The target is a DUF6898 domain-containing protein from Alphaproteobacteria.

Target sequence: MAVGKGEYIIEFVPVGNSMKVSVFDTETLTEVSIVGPVKASRLDLQKTAIQKMHYVLEKNKAEKIRAAQREPNKKRGIIV

Starting antibody Fv, numbered sequentially along each chain: VH: QVQLQESGPGLVKPSETLSLTCTVSGFSVSDFNVHWVRQAPGKGLEWLGVIFKNGNTRYNTPFTSRLTISVDTSKNQFSLKLSSVTAADTAVYYCARAKKNAFDHWGQGTLVTVSS VL: EIVLTQSPDFQSVTPKEKVTITCRASQSVDKSLHWYQQKPDQSPKLLIKHASTLQSGIPSRFSGSGSGTDFTLTINSLEAEDAATYYCQQSSSLPLTFGQGTKLEIK

The predicted pose of the binder on its target:
């Protein structure tokens, strides 16, 4: 629950029998969404959406490190 | 020095569009999310909406059809337009910068009166 | 929508006393709860962020505590300049919401 240090903003939008749950990370500008049953526990949907956010953030961080290693001399000024 | 300052007409007629500008200095509009909040005279604070630093917006439910928040990066300005105003839209309007989702800097506020 | 209910609505207090203001959320906001002070004819001012973190430049007599649904703002030794209206605000989910406010006056 405290993994994002209270930095995520959650949005629940019912659409018919579905619930779209979006998580916004305001630090990285990352937004992820999941869709689940409208009758599902909001806590469960929220946990799932946050798990997806963590996965996406870790994936993006790993790709950034790999890109920096491929072009170290050109990217050193950009990385900062 | 971080500063935000609201500007715009103080008097707007019913059914017209309220249009405000928030001019910022001391930070880049591309680095922070900016929110609009209003306060009716003698009342509490009401969140209107946000423009995220990527340009996406979210609005409070009652305002979804009437509210537009936008940014002009070349002028370092945010704008608010609220259409079809009534006396219930009379309030002091604030723009506020968010850092980790707390509003750490606010403009001075501008009173908008909706009157015939 | 998450409703924030503050208590009390109004309190008249003596300088140097300890003041406690509560904020109760209708559902968990974890630690995504912030406190603001607003003096007459002024903009709100951030006091406490993320339940318990004191904002830079705010006197140490202010403190915050809580997590989940129950939060407290404490002023440990009230000063005359602390006469103001205090608001809690949650940033856990959209729409963002404020409490109704607590007005403190000095006796």
């Amino acid at each position: 629950m405290a993994v994002g240090k209270g930095e995520y903003i959650i949005e629940f939008v019912p659409v018919g029998n579905s619930m779209k749950v979006s998580v916004f990370d305001t630090e990285t500008l990352t937004e992820v969404s999941i869709v689940g049953p409208v009758k599902a526990s909001r806590l469960d949907l929220q946990k799932t959406a946050i798990q997806k956010m963590h996965y996406v953030l870790e994936k993006n961080k790993a790709e950034k490190i790999r890109a920096a290693q491929r072009e170290p001399n050109k990217k050193r000024g950009i990385i900062v | 020095q971080v500063q935000l300052q609201e500007s715009g007409p103080g008097l707007v007629k019913p059914s017209e569009t309220l249009s405000l500008t928030c001019t910022v200095s001391g930070f880049s509009v591309s680095d922070f999310n900016v929110h609009w909040v209003r306060q009716a005279p003698g009342k509490g604070l009401e969140w209107l909406g946000v423009i995220f630093k990527n340009g996406n917006t979210r609005y409070n439910t009652p305002f979804t059809s009437r509210l537009t928040i936008s940014v002009d990066t070349s002028k370092n300005q945010f704008s608010l337009k609220l259409s079809s105003v009534t006396a219930a839209d009379t309030a002091v309007y604030y723009c506020a910068r968010a850092k980790k989702n707390a509003f750490d800097h606010w403009g001075q506020g501008t009173l908008v009166t909706v009157s015939s | 929508e998450i409703v924030l209910t503050q208590s009390p609505d109004f309190q008249s207090v003596t300088p140097k006393e300890k003041v406690t203001i509560t904020c109760r959320a209708s559902q968990s906001v974890d630690k995504s709860l912030h406190w603001y002070q607003q003096k007459p004819d002024q903009s709100p001012k951030l006091l406490i962020k993320h339940a318990s973190t004191l904002q830079s430049g705010i006197p140490s007599r202010f403190s915050g505590s809580g997590s989940g649904t129950d939060f407290t703002l404490t002023i440990n030794s009230l000063e005359a300049e602390d006469a103001a209206t205090y608001y809690c605000q949650q940033s856990s989910s959209l729409p963002l919401t404020f409490g109704q406010g607590t007005k403190l006056e000095i006796k």

All structures and outcomes here are computed, so every statement about binding is a prediction rather than a measurement.

## Design 1: heavy N33H, light S92L

Heavy N33H in CDR-H1 and light S92L in CDR-L3 together outperform the starting antibody in silico. Heavy N33 only grazes target T26 and L29, whereas the histidine rests against T26 and hydrogen-bonds to its backbone. Light L92 keeps the serine's backbone hydrogen bond with target I10 and adds nonpolar contact with that strand residue, although light S93 loses its own contact there. Either mutation could account for the gain. Both carry forward, and this design becomes the reference, the best so far.

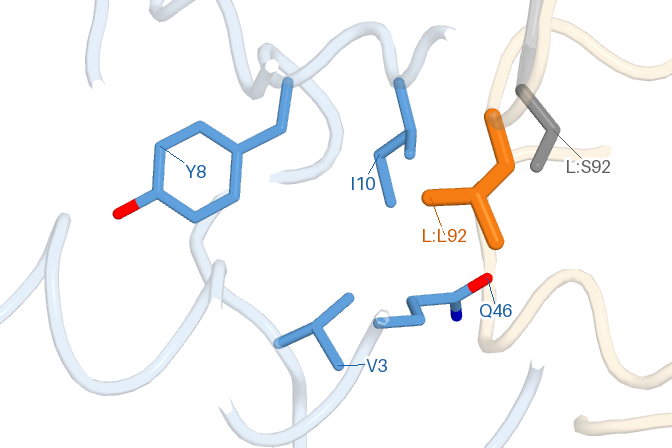
Light S92L is shown near target Y8 and I10, with the old side chain gray, the new one orange and target residues blue. Dashes in these pictures mark polar contacts in a single prediction; the text follows the consensus of the predictions, so the two can differ.

## Design 2: heavy K53R

With heavy K53R in CDR-H2, the design outperforms the reference in silico. Lysine and arginine each hydrogen-bond to the backbone of target E27 and lie against L29, so the contacts do not explain the difference. Arginine's broad, flat guanidinium group may present its donors to this loop at a better angle. The reference now includes heavy R53.

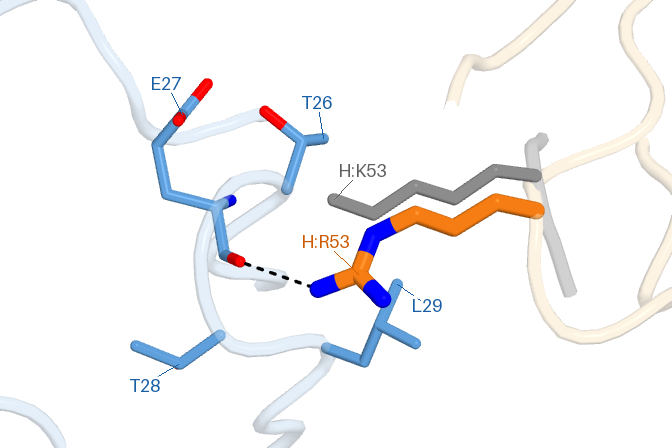
Heavy K53R is shown with target T26, E27, T28 and L29.

## Design 3: heavy R53Y, heavy R58L

The CDR-H2 pair heavy R53Y and R58L underperforms in silico and is not kept. Tyrosine preserves the bond to the target E27 backbone and the contact with L29. Heavy L58 meets target F24 but cannot form the arginine's salt bridges with E11 and E31. Lost charge pairing plausibly outweighs the contacts gained by heavy F52 and N101, though neither mutation is tested alone.

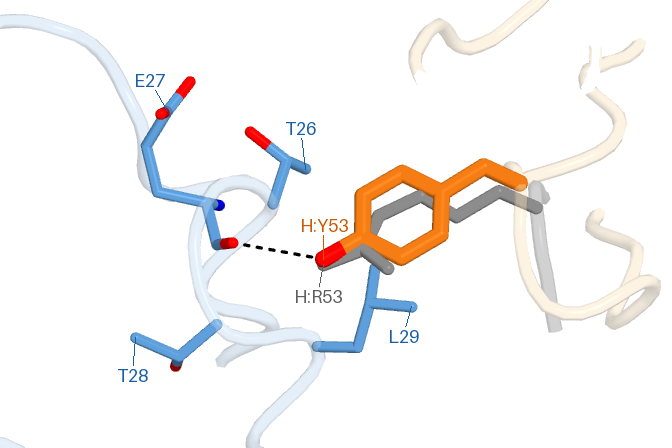
Heavy R53Y appears beside target residues T26 through L29.

## Design 4: light S32T, light L94M

Combining light S32T in CDR-L1 with light L94M in CDR-L3 gives a design that underperforms in silico. Threonine sits against target G6, which serine only brushes. Methionine retains leucine's contacts with target I9 and E11 and its backbone bond with I10, and also reaches F24. These added contacts do not explain the decline; the cost of ordering a flexible methionine is one possibility. The reference stands.

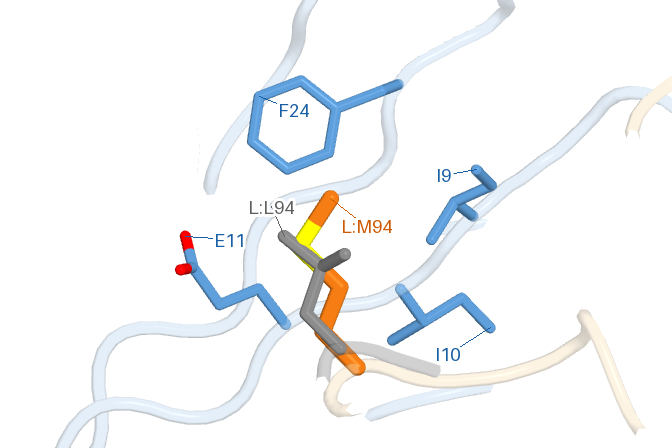
Light L94M is drawn with target I9, I10, E11 and F24.

## Design 5: heavy R53H

On its own, heavy R53H underperforms the reference in silico. Histidine still touches target L29, but the hydrogen bond to the E27 backbone disappears. The shorter, mostly neutral side chain probably cannot place a donor where arginine does, which suggests that contact with L29 is only part of this position's role. Arginine stays.

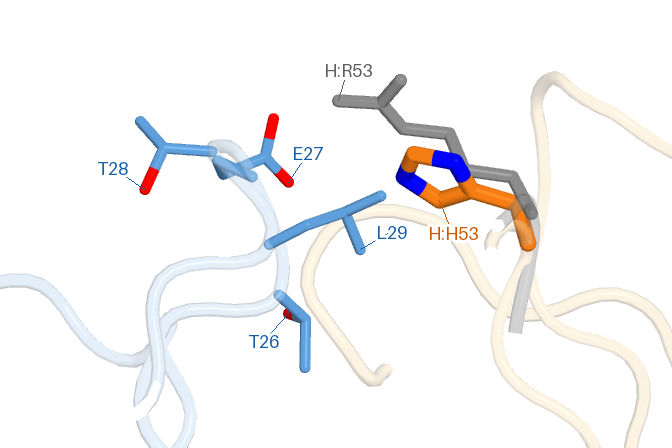
The close-up shows heavy R53H near target E27 and L29.

## Design 6: heavy R53V, heavy N101Y

Heavy R53V together with heavy N101Y in CDR-H3 underperforms by a wide margin in silico. In the reference, heavy R53 engages target E27 and L29, while heavy N101 hydrogen-bonds to target T26 and the E7 backbone. The mutant cannot be placed reliably on the target, so its contacts are unknown. Valine has no side-chain donor and tyrosine is much bulkier than asparagine, so either could disrupt the fit. Neither is retained.

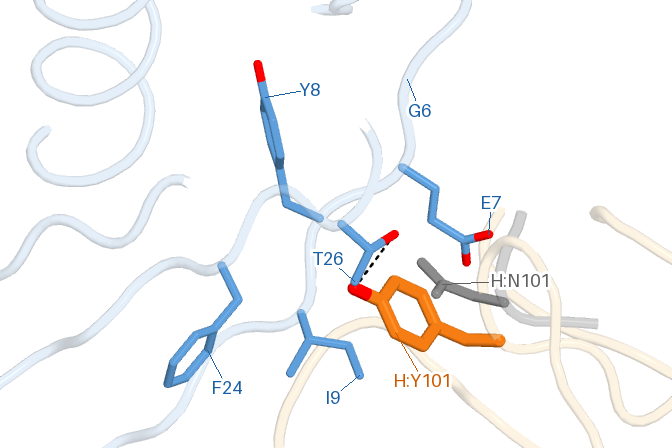
Heavy N101Y is shown among target G6, E7, I9, F24 and T26.

## Design 7: heavy N101L

The single mutation heavy N101L strongly underperforms in silico and is dropped. Leucine maintains asparagine's contacts with target I9 and T26 but loses the hydrogen bonds to T26 and the E7 backbone. Heavy F52 also comes away from target T26. Because the two side chains are broadly similar in size and branching, the result points to the polar amide as the important feature: leucine can cover these target groups but cannot bond with them.

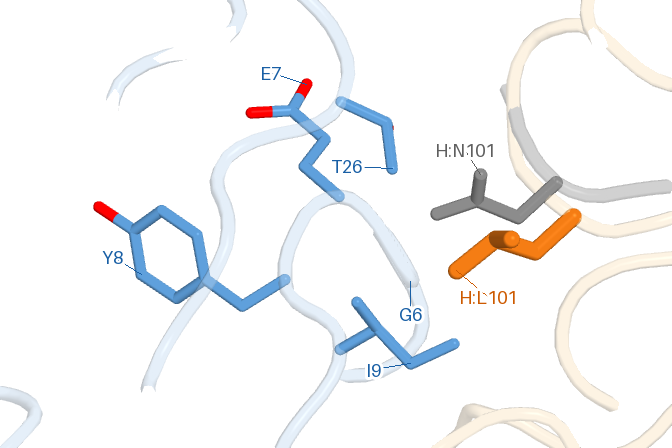
Heavy N101L appears with target E7, I9 and T26.

## Design 8: heavy R53W, light S91M

A design carrying heavy R53W and the CDR-L3 mutation light S91M underperforms in silico. Tryptophan spreads over target F24, L29 and T30 and bonds to the backbone of L29 in place of E27. Around it, heavy H33 loses its bond to target T26, and heavy F52 and N54 lose contact with target T26 and L29, respectively. Light 91 only skims target Y8 and I9 as either residue. The large indole may displace its neighbors, though its effect is not isolated. The reference is unchanged.

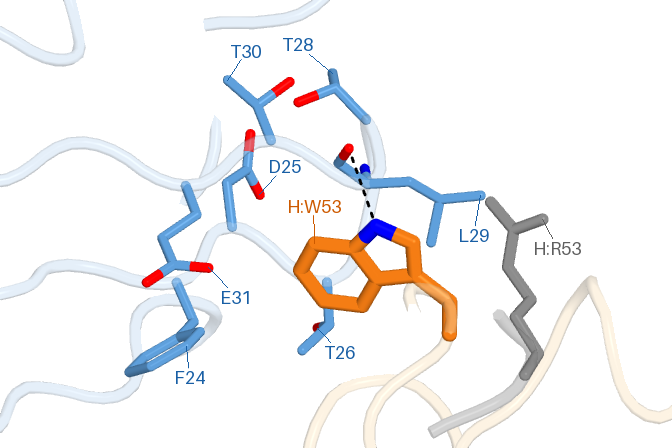
Heavy R53W is drawn near target F24, T26, L29 and T30.

## Design 9: heavy R58Y, light L94M

Pairing heavy R58Y with light L94M underperforms severely in silico, and neither is adopted. Tyrosine touches and hydrogen-bonds to target E11, replacing the arginine's salt bridges with E11 and E31. Light M94 keeps the contact with target I9 and the backbone bond with I10 but no longer meets E11. A neutral hydroxyl is probably a poor substitute for a positive charge beside these glutamates, although the methionine may share responsibility.

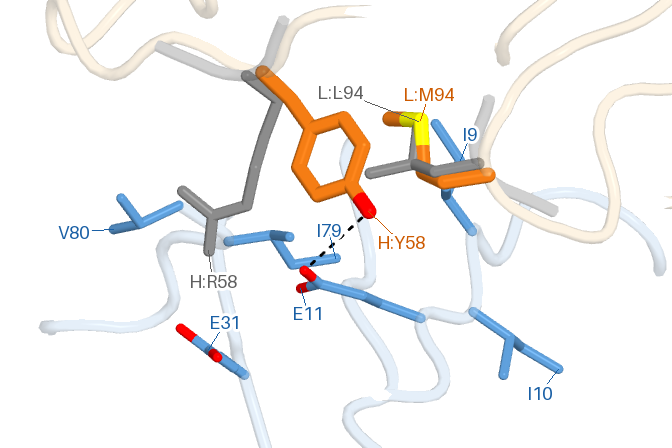
Light L94M and heavy R58Y are shown with target I9, I10, E11 and E31.

## Design 10: heavy K100Y

In silico, heavy K100Y in CDR-H3 greatly underperforms the reference. Lysine makes only glancing contact with target G6, E7 and E27, while tyrosine lies against E7 and E27, so closer contact alone does not help. Charge is a likelier explanation: lysine complements these acidic loop residues and forms a salt bridge with E7 in the starting model. Heavy K100 remains.

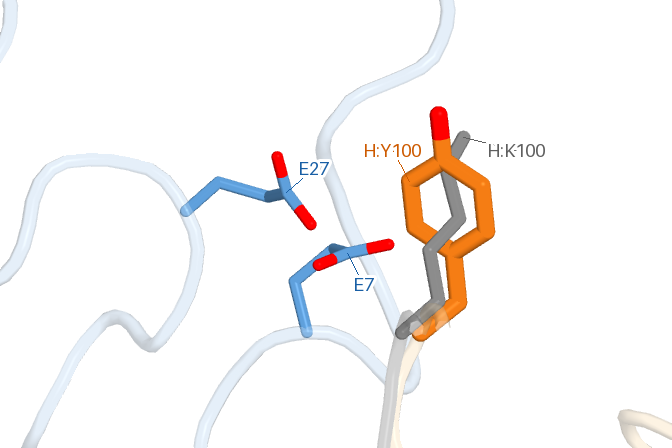
Heavy K100Y appears alongside target E7 and E27.

## Design 11: light S93L

Light S93L in CDR-L3 outperforms the reference in silico. Serine scarcely reaches target I10 and F12, whereas leucine settles against both. Covering these hydrophobic strand residues with a nonpolar side chain is the likely benefit. Elsewhere, heavy N101 gains a hydrogen bond to the target G6 backbone and contact with E7, and light H50 now meets target G6. Light L93 joins the reference.

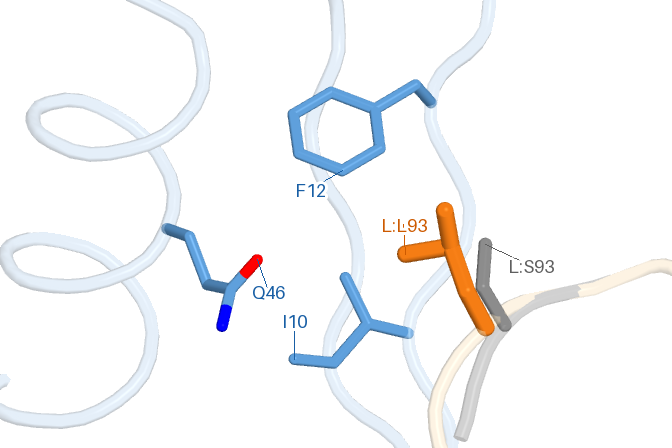
Light S93L is shown with target I10, F12 and Q46.

## Design 12: heavy N101L

Repeated on the updated reference, heavy N101L underperforms in silico, this time plainly rather than severely. Leucine touches target E7, I9 and T26 but lacks asparagine's hydrogen bonds to T26 and the backbone of G6 and E7. Light H50 also loses contact with target G6. The decline in both backgrounds supports a need for polar bonding here, and asparagine is kept.

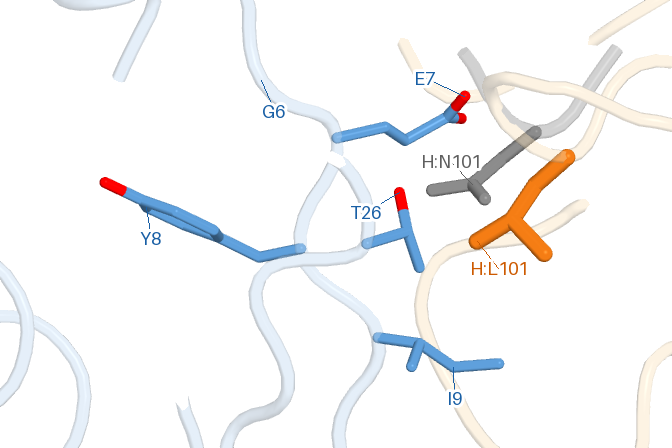
Heavy N101L is drawn among target G6, E7, I9 and T26.

## Design 13: light S32K, light L94Y

Light S32K and L94Y jointly underperform in silico. In the current reference, light S32 hydrogen-bonds to the backbone of target K5; lysine gives this up and only brushes G6, E7 and Y8. Tyrosine keeps the backbone bond with target I10 and contact with I9 but trades E11 for F24. Heavy H33 and F52 no longer rest on target T26, and heavy N101 loses its bond to target G6. Either larger side chain may shift the antibody's seating, and both are set aside.

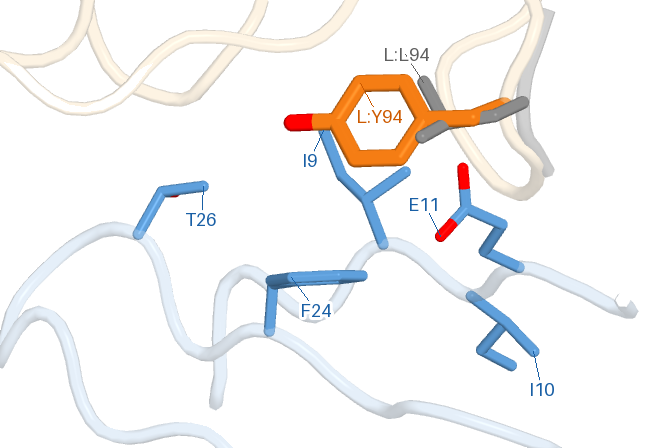
Light L94Y appears near target I9, I10, E11 and F24.

## Design 14: heavy N101M, light H50L

With heavy N101M and the CDR-L2 mutation light H50L, the design underperforms by a large margin in silico. Methionine touches target I9 and T26 without asparagine's hydrogen bonds, and heavy F52 separates from T26. Light L50 keeps histidine's contact with target G6 and adds E7. The resemblance to heavy N101L implicates the missing amide, but a contribution from light L50 cannot be excluded. Neither carries forward.

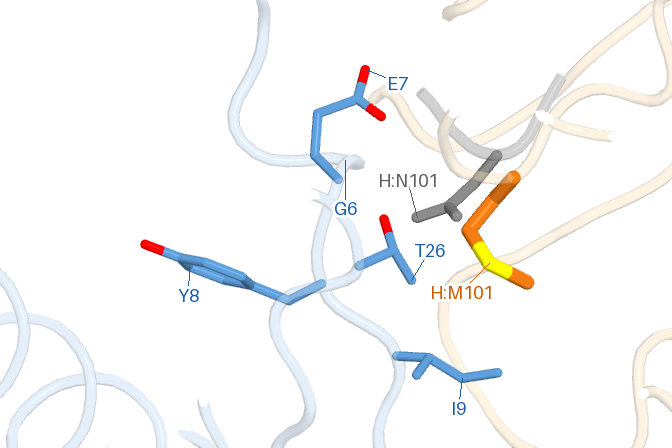
Heavy N101M is shown beside target G6, E7, I9 and T26.

## Design 15: heavy R53W, light S91L

Heavy R53W combined with light S91L sharply underperforms in silico, leaving the reference in place. Tryptophan covers target F24, D25, T26, L29 and T30, again bonding to the backbone of L29 instead of E27. Light L91 makes firmer contact with target I9 than serine does. Meanwhile, heavy F52 moves from target T26 to I9 and F24, heavy N54 leaves target L29 to bond with E31, and heavy H33 loses its bond to target T26. The new contacts apparently fail to offset this rearrangement, though the cost cannot be assigned to one mutation.

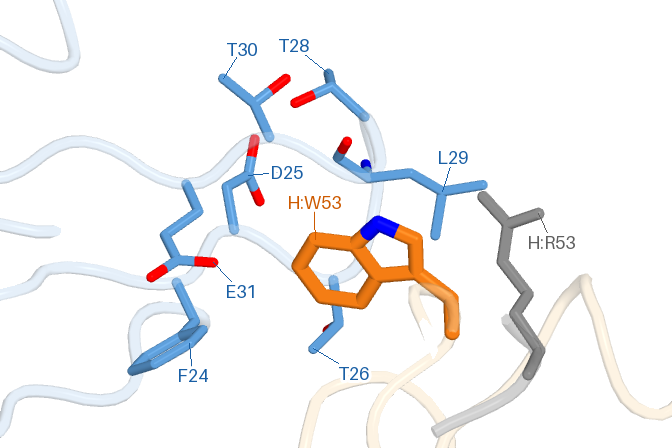
Heavy R53W appears with target F24, D25, T26, L29 and T30.

## Design 16: heavy F103W

Heavy F103W in CDR-H3 performs on a par with the reference in silico. Neither aromatic side chain makes lasting contact with the target, which probably explains why the larger ring is tolerated without benefit. Phenylalanine is retained.

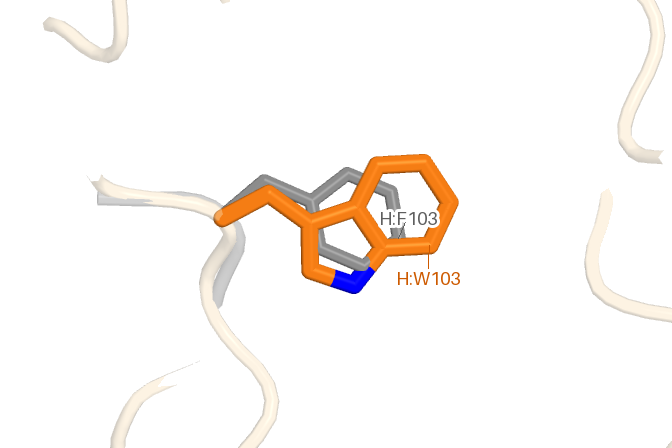
Heavy F103W is shown with no target residue close enough to draw.

## Design 17: heavy F52N

The CDR-H2 mutation heavy F52N underperforms in silico and is not kept. Phenylalanine leans on target T26, whereas asparagine finds no stable partner on the target. Heavy H33 and R53 lose their bonds to the target backbone at T26 and E27, and heavy N54 leaves target L29, which heavy H33 now touches. The ring seems to brace the neighboring residues as well as supply a contact of its own.

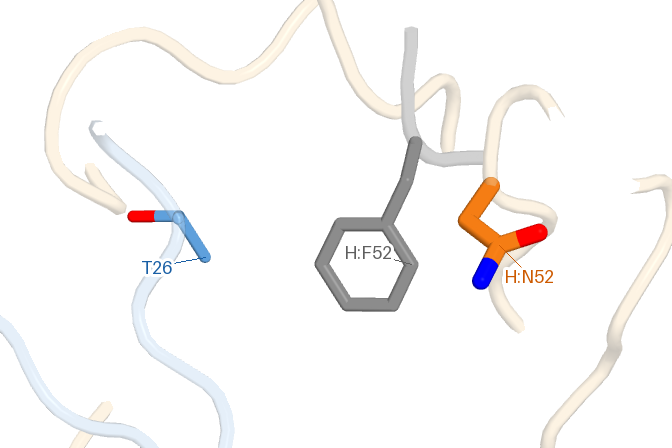
Heavy F52N is drawn next to target T26.

## Design 18: heavy N101Y

Introduced alone, heavy N101Y greatly underperforms the reference in silico. Asparagine's network with target G6, E7, I9 and T26 gives way to a faint touch on G6, and heavy F52 loses contact with T26. Heavy K100 gains a salt bridge with target E27 and a hydrogen bond from its own backbone to T26, evidently without compensating. Tyrosine is probably too large for the space between these target loops, and asparagine stays.

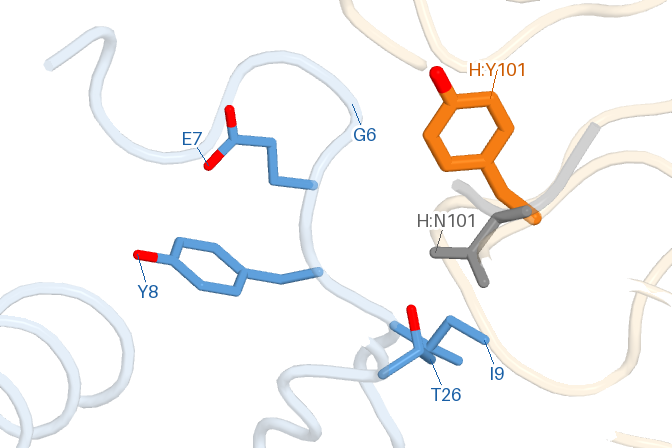
Heavy N101Y appears with target G6, E7, Y8, I9 and T26.

## Final design and predicted preferences

Design 11 is the best overall, carrying heavy N33H and K53R with light S92L and S93L. It far outperforms the starting antibody in silico, and its interface is predicted with moderate confidence.

Final sequence: VH: QVQLQESGPGLVKPSETLSLTCTVSGFSVSDFHVHWVRQAPGKGLEWLGVIFRNGNTRYNTPFTSRLTISVDTSKNQFSLKLSSVTAADTAVYYCARAKKNAFDHWGQGTLVTVSS VL: EIVLTQSPDFQSVTPKEKVTITCRASQSVDKSLHWYQQKPDQSPKLLIKHASTLQSGIPSRFSGSGSGTDFTLTINSLEAEDAATYYCQQSLLLPLTFGQGTKLEIK

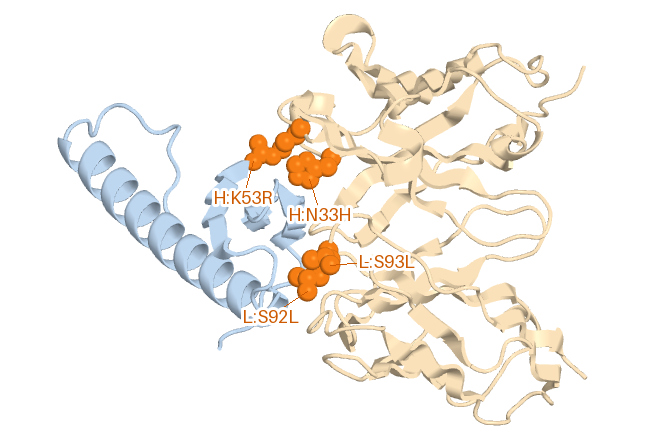
The final complex shows the target in pale blue and the antibody in pale orange, with side chains that differ from the start as orange spheres.

Along the target strand from I9 to F12, the predictions favor backbone pairing reinforced by nonpolar side chains. Light 92 and 94 hydrogen-bond with the backbone of target I10, and leucines at light 92 through 94 cover the strand. The evidence is clearest for light L93, whose benefit is seen in isolation.

At the target loops, the predictions favor well-placed polar groups. Heavy 101 does best as a compact asparagine linking target G6 and E7 to T26. Arginine at heavy 53 and histidine at heavy 33 bond to the target backbone at E27 and T26, with the ring of heavy F52 apparently supporting them. Positive charge is preferred at heavy 100, near target E7 and E27, and probably at heavy 58, near target E11 and E31, although that position is changed only in paired mutations.

The modeled results argue against hydrophobic or bulky residues at heavy 101, removing those positive charges, and replacing the heavy F52 ring with a small polar group. Combinations that place tryptophan at heavy 53, or methionine or tyrosine at light 94, are also disfavored. Added contact is expected to help most where it covers hydrophobic target residues and preserves the existing hydrogen bonds and charge pairing.